The target was a type II toxin-antitoxin system PemK/MazF family toxin from Methanomicrobia.

Target sequence: MWENLVKGDIVKIPLCHSDLVEAKARPALVLYHDLENRQLTVAYITSKTENLGPTDILITFDSPTCNTAGLPKTSVLKVHWLAVVKRIHVIDKYGEADDVLRVQANKIPHECLAI

Starting minibinder sequence: QSSFFKGFSKKRLKPFLLSRLKNRIKFAEEQGDKEKAKKYKELYKLIKDKDVPYEKMREILDKLYEGYFD

A model of the two together, with the target as the first chain:
Amino acid sequence: MWENLVKGDIVKIPLCHSDLVEAKARPALVLYHDLENRQLTVAYITSKTENLGPTDILITFDSPTCNTAGLPKTSVLKVHWLAVVKRIHVIDKYGEADDVLRVQANKIPHECLAI
Amino acid sequence: QSSFFKGFSKKRLKPFLLSRLKNRIKFAEEQGDKEKAKKYKELYKLIKDKDVPYEKMREILDKLYEGYFD
């Protein structure tokens, strides 16, 4: 189940809301699929567009990127908001990152992950 | 949320919903999920082949994206 998920897939998965008590289904970008442990590393996608930071990527509604990702409204990929989750909790696949999004996202890990 | 749906006339919502359902069918088939593929195919056929009221199409859209609209 979900063994075919790869980097770039956009999935619906329960992730904790800001208050940490309640998980809510939301889109997320798959960054890595650990097949051995049946786990995904994902980055959060949100519909909240205020206070964009340097590691945020705006995905404008009805853009080719938004449509390929399968998103229903303007969204923000928060590249620094990472989670490791069990793939069994994936509810559905929305779409995929297109080449434009992949180029944008690949520039950001150096800013937020390099030590 | 209402500002997002204010941009959707019945003329625009139908093709948008059909496009999203077509992709969901493709992905369900790629995962071998026959039950989910059948569910989405029935929704696709309903919307494509019948004069579905706008309110019903909005209900379907909301269900596809449950929890994302705040």

All structures and outcomes described here were predicted by modelling, and none was tested by experiment.

## Round 1: Positions 31 and 63

Q31N shortened a binder side chain resting on target Trp2, and K63E replaced a lysine with no lasting target contact. The predicted change in binding was an increase, and this variant became the working design. Asn31 stayed against Trp2 and added a hydrogen bond to its backbone, while Glu63 only grazed target Lys12. The shorter amide was plausibly better placed, although neither replacement was tested alone.

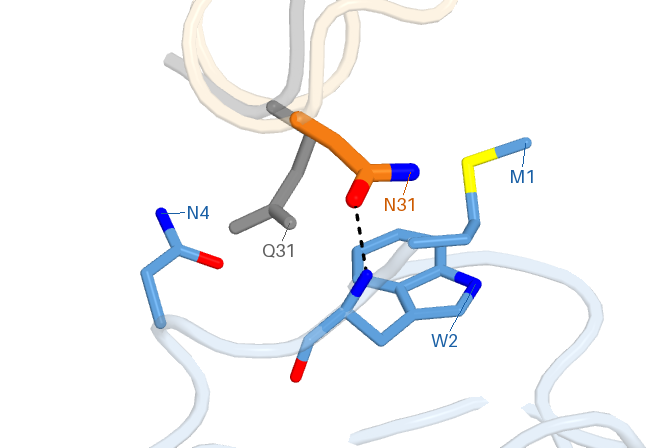
Q31N beside target Met1, Trp2 and Asn4, with the old side chain gray, the new one orange and target residues blue. Here and below, any dashes link polar atoms that lie close in one sampled model; a bond that most other predictions lack is treated as absent in the text.

## Round 2: Positions 16, 27 and 31

F16M, F27E and N31V altered the binder's second helix. Phe16 had touched target Phe61 and Pro72, Phe27 had covered the target's Lys93–Tyr94–Gly95 strand, and Asn31 had bonded to target Trp2. Together they were predicted to make binding far weaker and were dropped. No reliable pose emerged, so the loss of aromatic packing was only a possible cause.

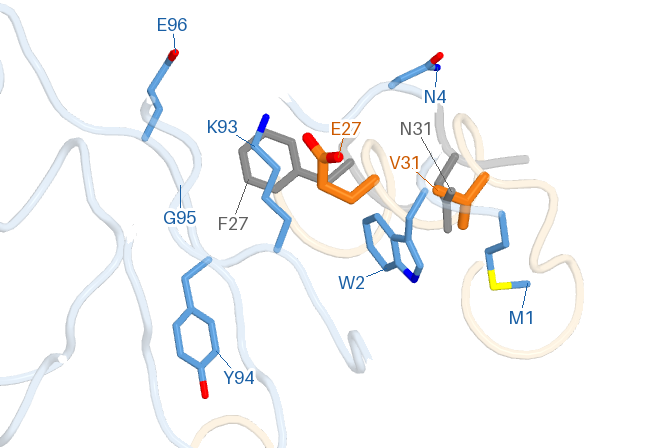
F27E and N31V with target Met1, Trp2, Asn4 and Lys93 through Glu96.

## Round 3: Positions 8, 27, 54 and 66

F8L and F27Y changed rings lying on target Phe61 and the Lys93–Gly95 strand, respectively. Y54K lay outside the interface, and E66P replaced a loop residue that brushed target Lys12 and Ala25. Following these replacements, the target was expected to be bound better than by the working design, and all were kept.

Tyr27 preserved the strand packing, Leu8 scarcely reached Phe61, and the Pro66 backbone hydrogen-bonded to Lys12. Binder Lys36 gained a salt bridge to target Asp92, while binder Tyr40 and Tyr68 lost some packing. Proline may have steadied the loop, but its share was not isolated.

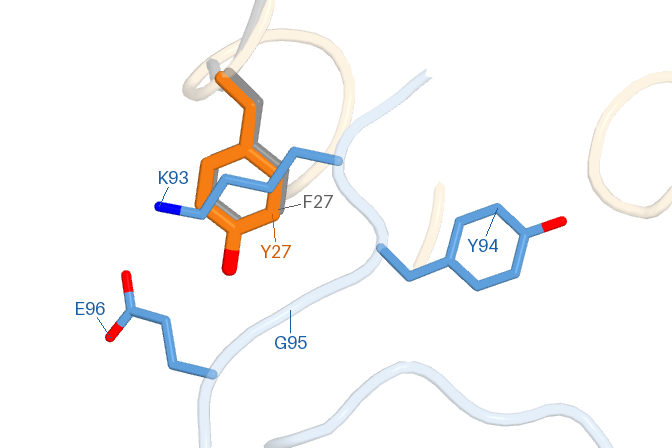
F27Y with target Lys93 through Glu96.

## Round 4: Positions 12 and 23

R12K replaced an arginine that skimmed target Phe61, and N23L an asparagine with no stable target partner. Carrying both, the modelled complex appeared about as stable as that of the working design, which was retained. Lys12 of the binder made no lasting contact, and Leu23 only brushed target Asn67, Gly70 and Tyr94, suggesting that both positions were peripheral.

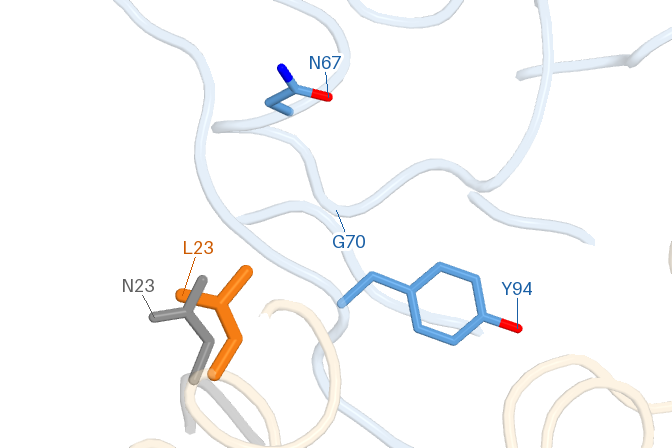
N23L with target Asn67, Gly70 and Tyr94.

## Round 5: Positions 12, 31 and 65

R12Q and N31E revisited the residues beside target Phe61 and Trp2. Y65F removed the hydroxyl from a tyrosine that hydrogen-bonded to the target's Gly70 backbone and lay against its Pro72 and Tyr94. The computed effect was a decrease in binding, and the set was discarded. Gln12 had no steady contact, Glu31 retained the earlier contacts, and Phe65 kept its packing but lost the hydrogen bond, the likeliest cost.

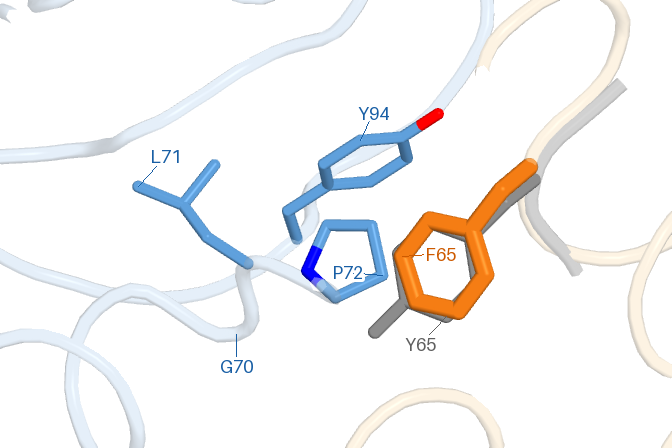
Y65F with target Gly70, Leu71, Pro72 and Tyr94.

## Round 6: Positions 16, 20, 36 and 65

F16Y and Y65V changed rings touching target Pro72. R20Q replaced an arginine bonded to the target's Asn67 and Leu71 backbone, and K36Y a lysine bonded to its Asp92 and Ile91 backbone. The combination made predicted binding far weaker and was set aside. Tyr16 now bonded to Leu71 in place of residue 20, but Tyr36 merely grazed Ile91, and Val65 lost the bond to target Gly70. Several polar losses probably added up.

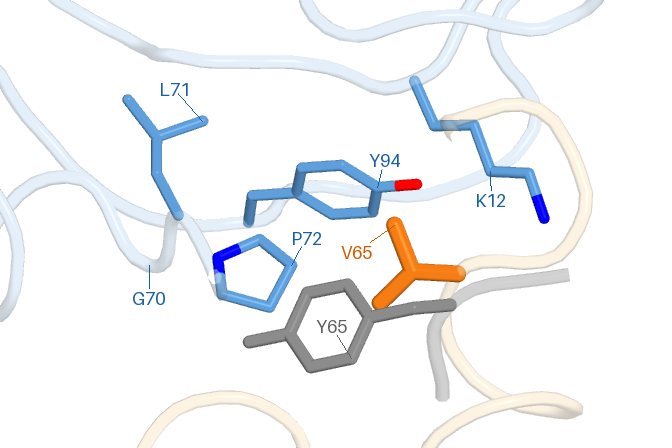
Y65V with target Lys12, Gly70, Leu71, Pro72 and Tyr94.

## Round 7: Positions 8, 27, 64 and 65

L8K and L64D replaced leucines lightly touching target Phe61 and Tyr94, while Y27D and Y65K replaced the tyrosines on the target's Lys93–Gly95 strand and Gly70–Pro72 loop. Afterwards, the target was expected to be bound far worse than by the working design, which stayed in place. The variant could not be positioned with confidence. Charged side chains are costly to bury and probably suited these packing sites poorly.

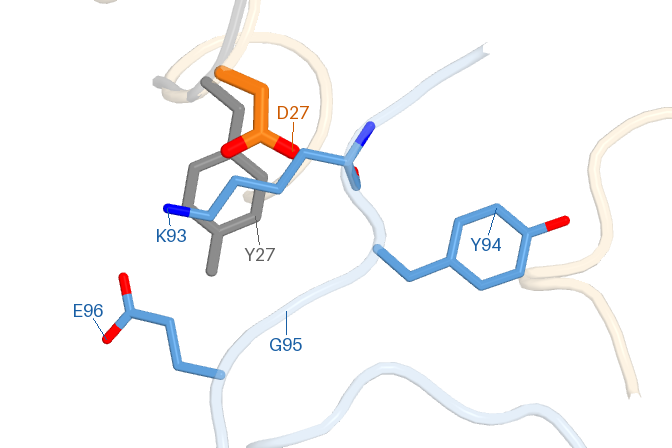
Y27D, laid onto the earlier design's pose, with target Lys93 through Glu96.

## Round 8: Positions 24, 30 and 64

R24H replaced an arginine that formed a salt bridge with target Asp92 and leaned on target Tyr94. E30R changed a residue with a backbone hydrogen bond to target Asn4, and L64Y enlarged the leucine near Tyr94. With these, the modelled complex appeared far less stable, and none was kept.

His24 hydrogen-bonded to Asp92 without the salt bridge, and Arg30 brought positive charge close to target Lys93. These electrostatic costs apparently outweighed new backbone bonds from Tyr64 to target Lys12 and Tyr94.

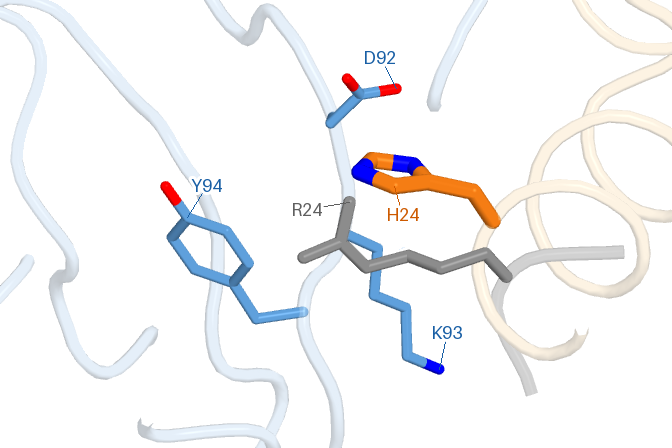
R24H with target Asp92, Lys93 and Tyr94.

## Round 9: Positions 4, 36, 64 and 69

F4Y, K36M, L64A and F69I changed residues touching target Phe61, Asp92, Tyr94 and Pro72, respectively. The predicted result was a large decrease in binding, and the working design stood. Tyr4, Met36 and Ala64 held no lasting contacts, and Ile69 only skimmed target Ser47 and Lys73. Binder Asn31 and Tyr40 also lost hydrogen bonds, suggesting a broad loosening despite new bonds to target Asn67.

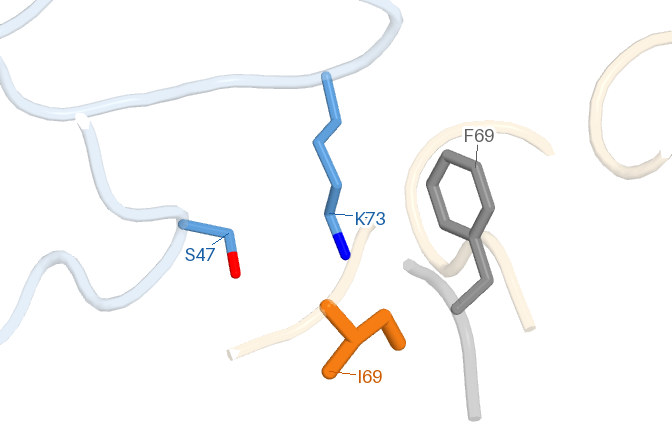
F69I with target Ser47 and Lys73, the old binder laid onto the new pose.

## Round 10: Positions 68 and 69

Y68V removed a ring lying on target Pro27, Pro72 and Lys73, and F69I removed another on Pro72. The pair left predicted binding about the same and was not adopted. Val68 barely reached target Ala25, but Ile69 settled against target Pro27, Thr46, Ser47 and Pro72, and binder Asp70 formed a salt bridge with target Arg26. The tail seemed to compensate by rearranging.

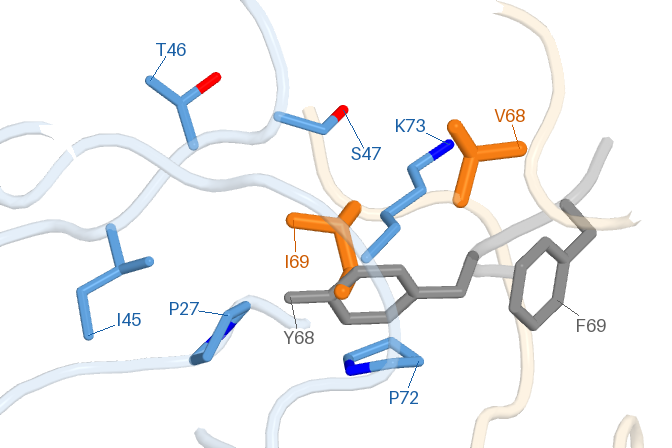
Y68V and F69I with target Pro27, Thr46, Ser47, Pro72 and Lys73, the old binder laid onto the new pose.

## Round 11: Positions 12, 24, 27 and 64

R24M replaced a partner of target Asp92, and Y27W enlarged the ring on target Lys93–Gly95. R12E and L64E altered faint contacts with target Phe61 and Tyr94. Following these changes, the target was predicted to be held far less well, and they were abandoned. Met24 lost the salt bridge, Trp27 packed only against Lys93, and Glu64 sat near the like-charged Asp92. Both charge and shape may have fitted less well.

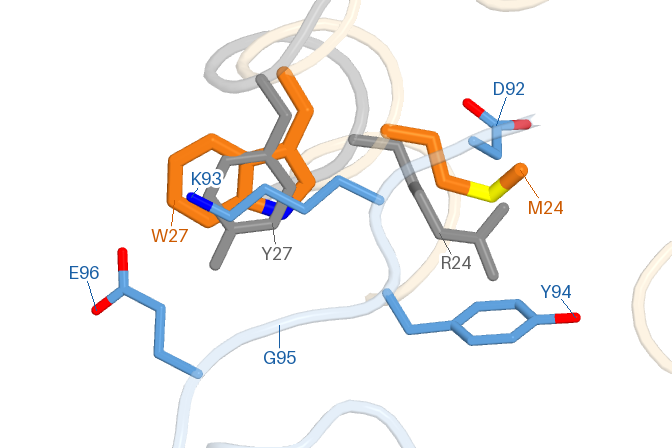
Y27W and R24M with target Asp92 through Glu96.

## Round 12: Positions 27 and 30

Y27F removed the hydroxyl from the ring on target Lys93–Gly95, and E30Q neutralized the residue bonded to target Asn4. With both, the computed complex seemed about as stable as before, so the working design was unchanged. Phe27 covered the same strand, while Gln30 brushed target Asn4 and Lys93. The ring at position 27 probably mattered more than its hydroxyl.

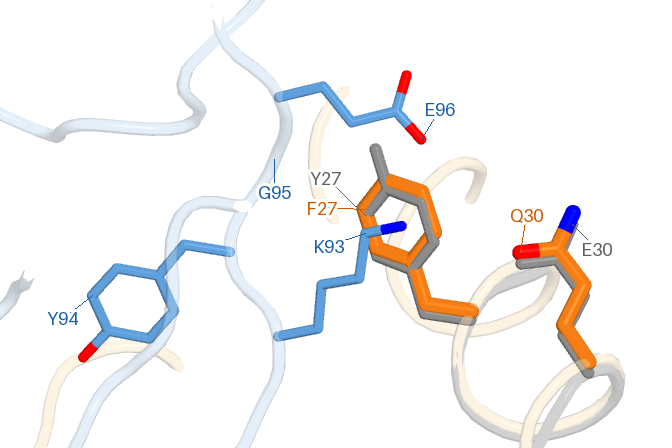
Y27F and E30Q with target Lys93 through Glu96.

## Round 13: Positions 24 and 36

R24M and K36D replaced the basic residues paired with target Asp92. Predicted binding decreased, and neither was retained. Met24 still lay against target Asp92 and Tyr94, but Asp36 placed a negative charge beside Asp92. Packing apparently could not substitute for complementary charge.

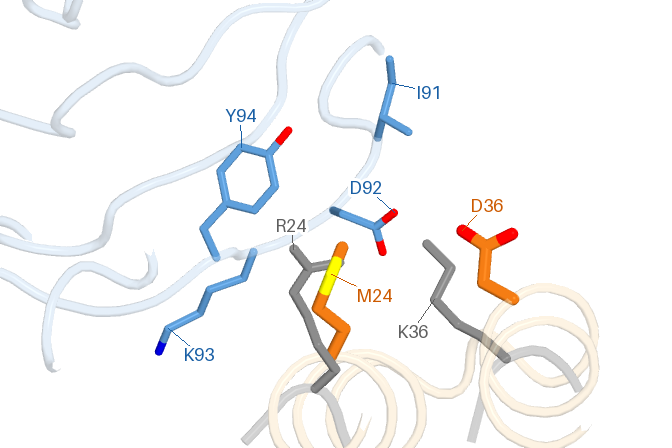
R24M and K36D with target Ile91 through Tyr94.

## Round 14: Positions 15, 45 and 58

P15E, K45E and R58M changed helical residues with no persistent target contact. They made predicted binding stronger, and all entered the working design. The new residues also stayed off the target. Elsewhere, binder Asp33 gained packing on target Met1, binder Lys36 traded its salt bridge for packing, and binder Phe16 and Asn31 lost some contact. These shifts did not explain the gain; an effect on helix stability or overall charge was possible.

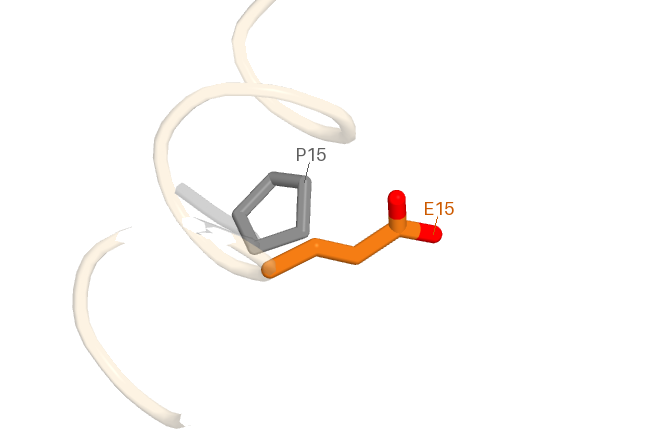
P15E, with no target residue near enough to be drawn.

## Round 15: Positions 3, 16 and 23

F16V shrank a residue resting on target Phe61, while S3A and N23L changed residues without target partners. Carrying these, the modelled complex appeared roughly as stable as that of the working design, which was kept. Val16 still met Phe61, Leu23 made only glancing contacts, and binder Phe4 and Phe5 gained packing around target Lys73. An aromatic ring at position 16 thus seemed dispensable.

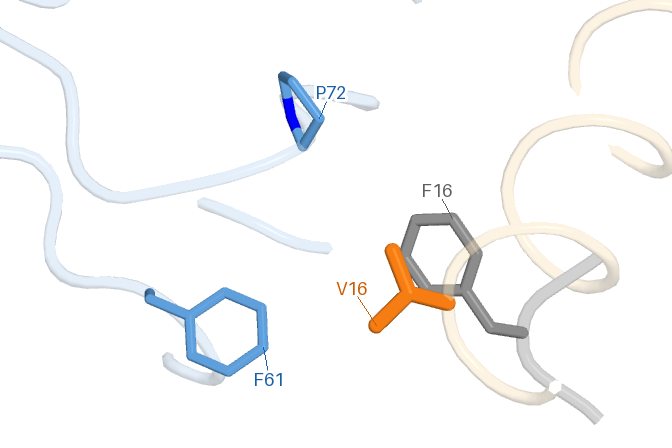
F16V with target Phe61 and Pro72.

## Round 16: Positions 20, 27, 40 and 64

R20P replaced the arginine bonded to target Asn67 and Leu71, and Y27E the ring on target Lys93–Gly95. Y40K changed a hydrogen-bond partner of target Asp92, and L64A trimmed the leucine near target Tyr94. Afterwards, the target was expected to be bound far worse, and the set was rejected. No dependable pose was found. Proline may have disrupted the second helix, and acid at position 27 again accompanied the loss of a pose.

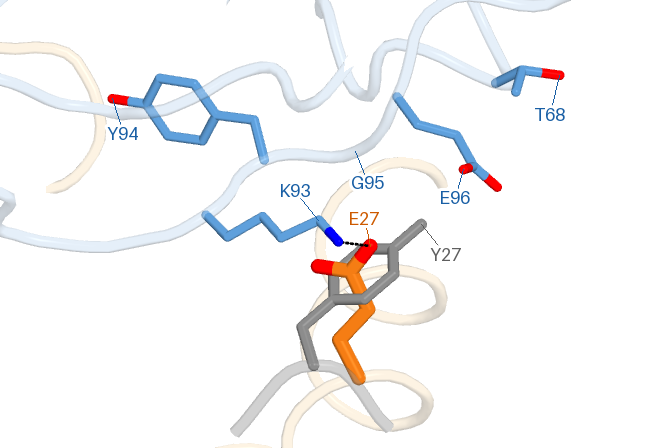
Y27E with target Thr68 and Lys93 through Glu96.

## Round 17: Positions 24 and 33

R24V shortened the residue paired with target Asp92, and D33R reversed a charge beside target Met1. The computed change in binding was a decrease, and both were dropped. Val24 only grazed target Lys93 and Tyr94. Arg33 reached the target's Met1, Trp2 and Ile91 backbone, and binder Lys36 regained its salt bridge, but these apparently did not make up for Arg24.

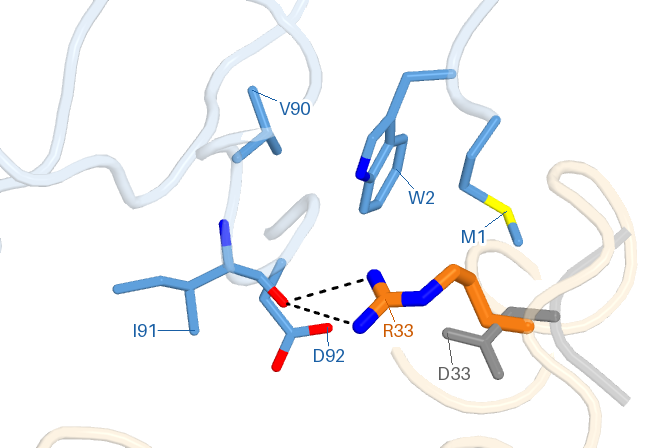
D33R with target Met1, Trp2, Val90, Ile91 and Asp92.

## The final design

The best design came from round 14 and carried F8L, P15E, F27Y, Q31N, K45E, Y54K, R58M, K63E and E66P. It was predicted to bind far better than the starting design, with a confidently modelled interface.

Final sequence: QSSFFKGLSKKRLKEFLLSRLKNRIKYAEENGDKEKAKKYKELYELIKDKDVPKEKMMEILDELYPGYFD

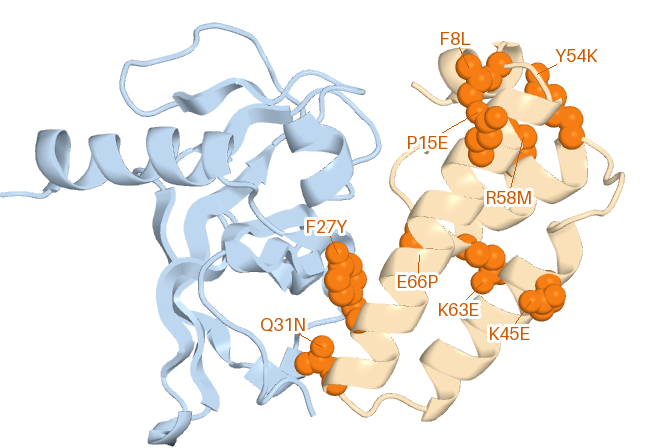
The final complex, with the target pale blue, the binder pale orange and side chains that differ from the start as orange spheres.

The predictions favored a binder that engaged both the target's Ile91–Gly95 strand and its Gly70–Pro72 loop, although every preference was inferred from combined replacements. On the strand, they favored positive charge and hydrogen-bond donors around target Asp92, supplied by binder Arg24, Lys36 and Tyr40, with phenylalanine or tyrosine at position 27 covering target Lys93–Gly95. At the loop, they favored binder Arg20 and Tyr65, which combined packing with hydrogen bonds to the target backbone. Binder Asn31 suited the edge at target Trp2, while positions 16, 68 and 69 could accept smaller hydrophobic residues in some combinations.

The predictions argued against acid at binder position 27, like charges near target Asp92 or Lys93, proline at binder position 20, and giving up the binder's Arg24 or Tyr65 hydroxyl.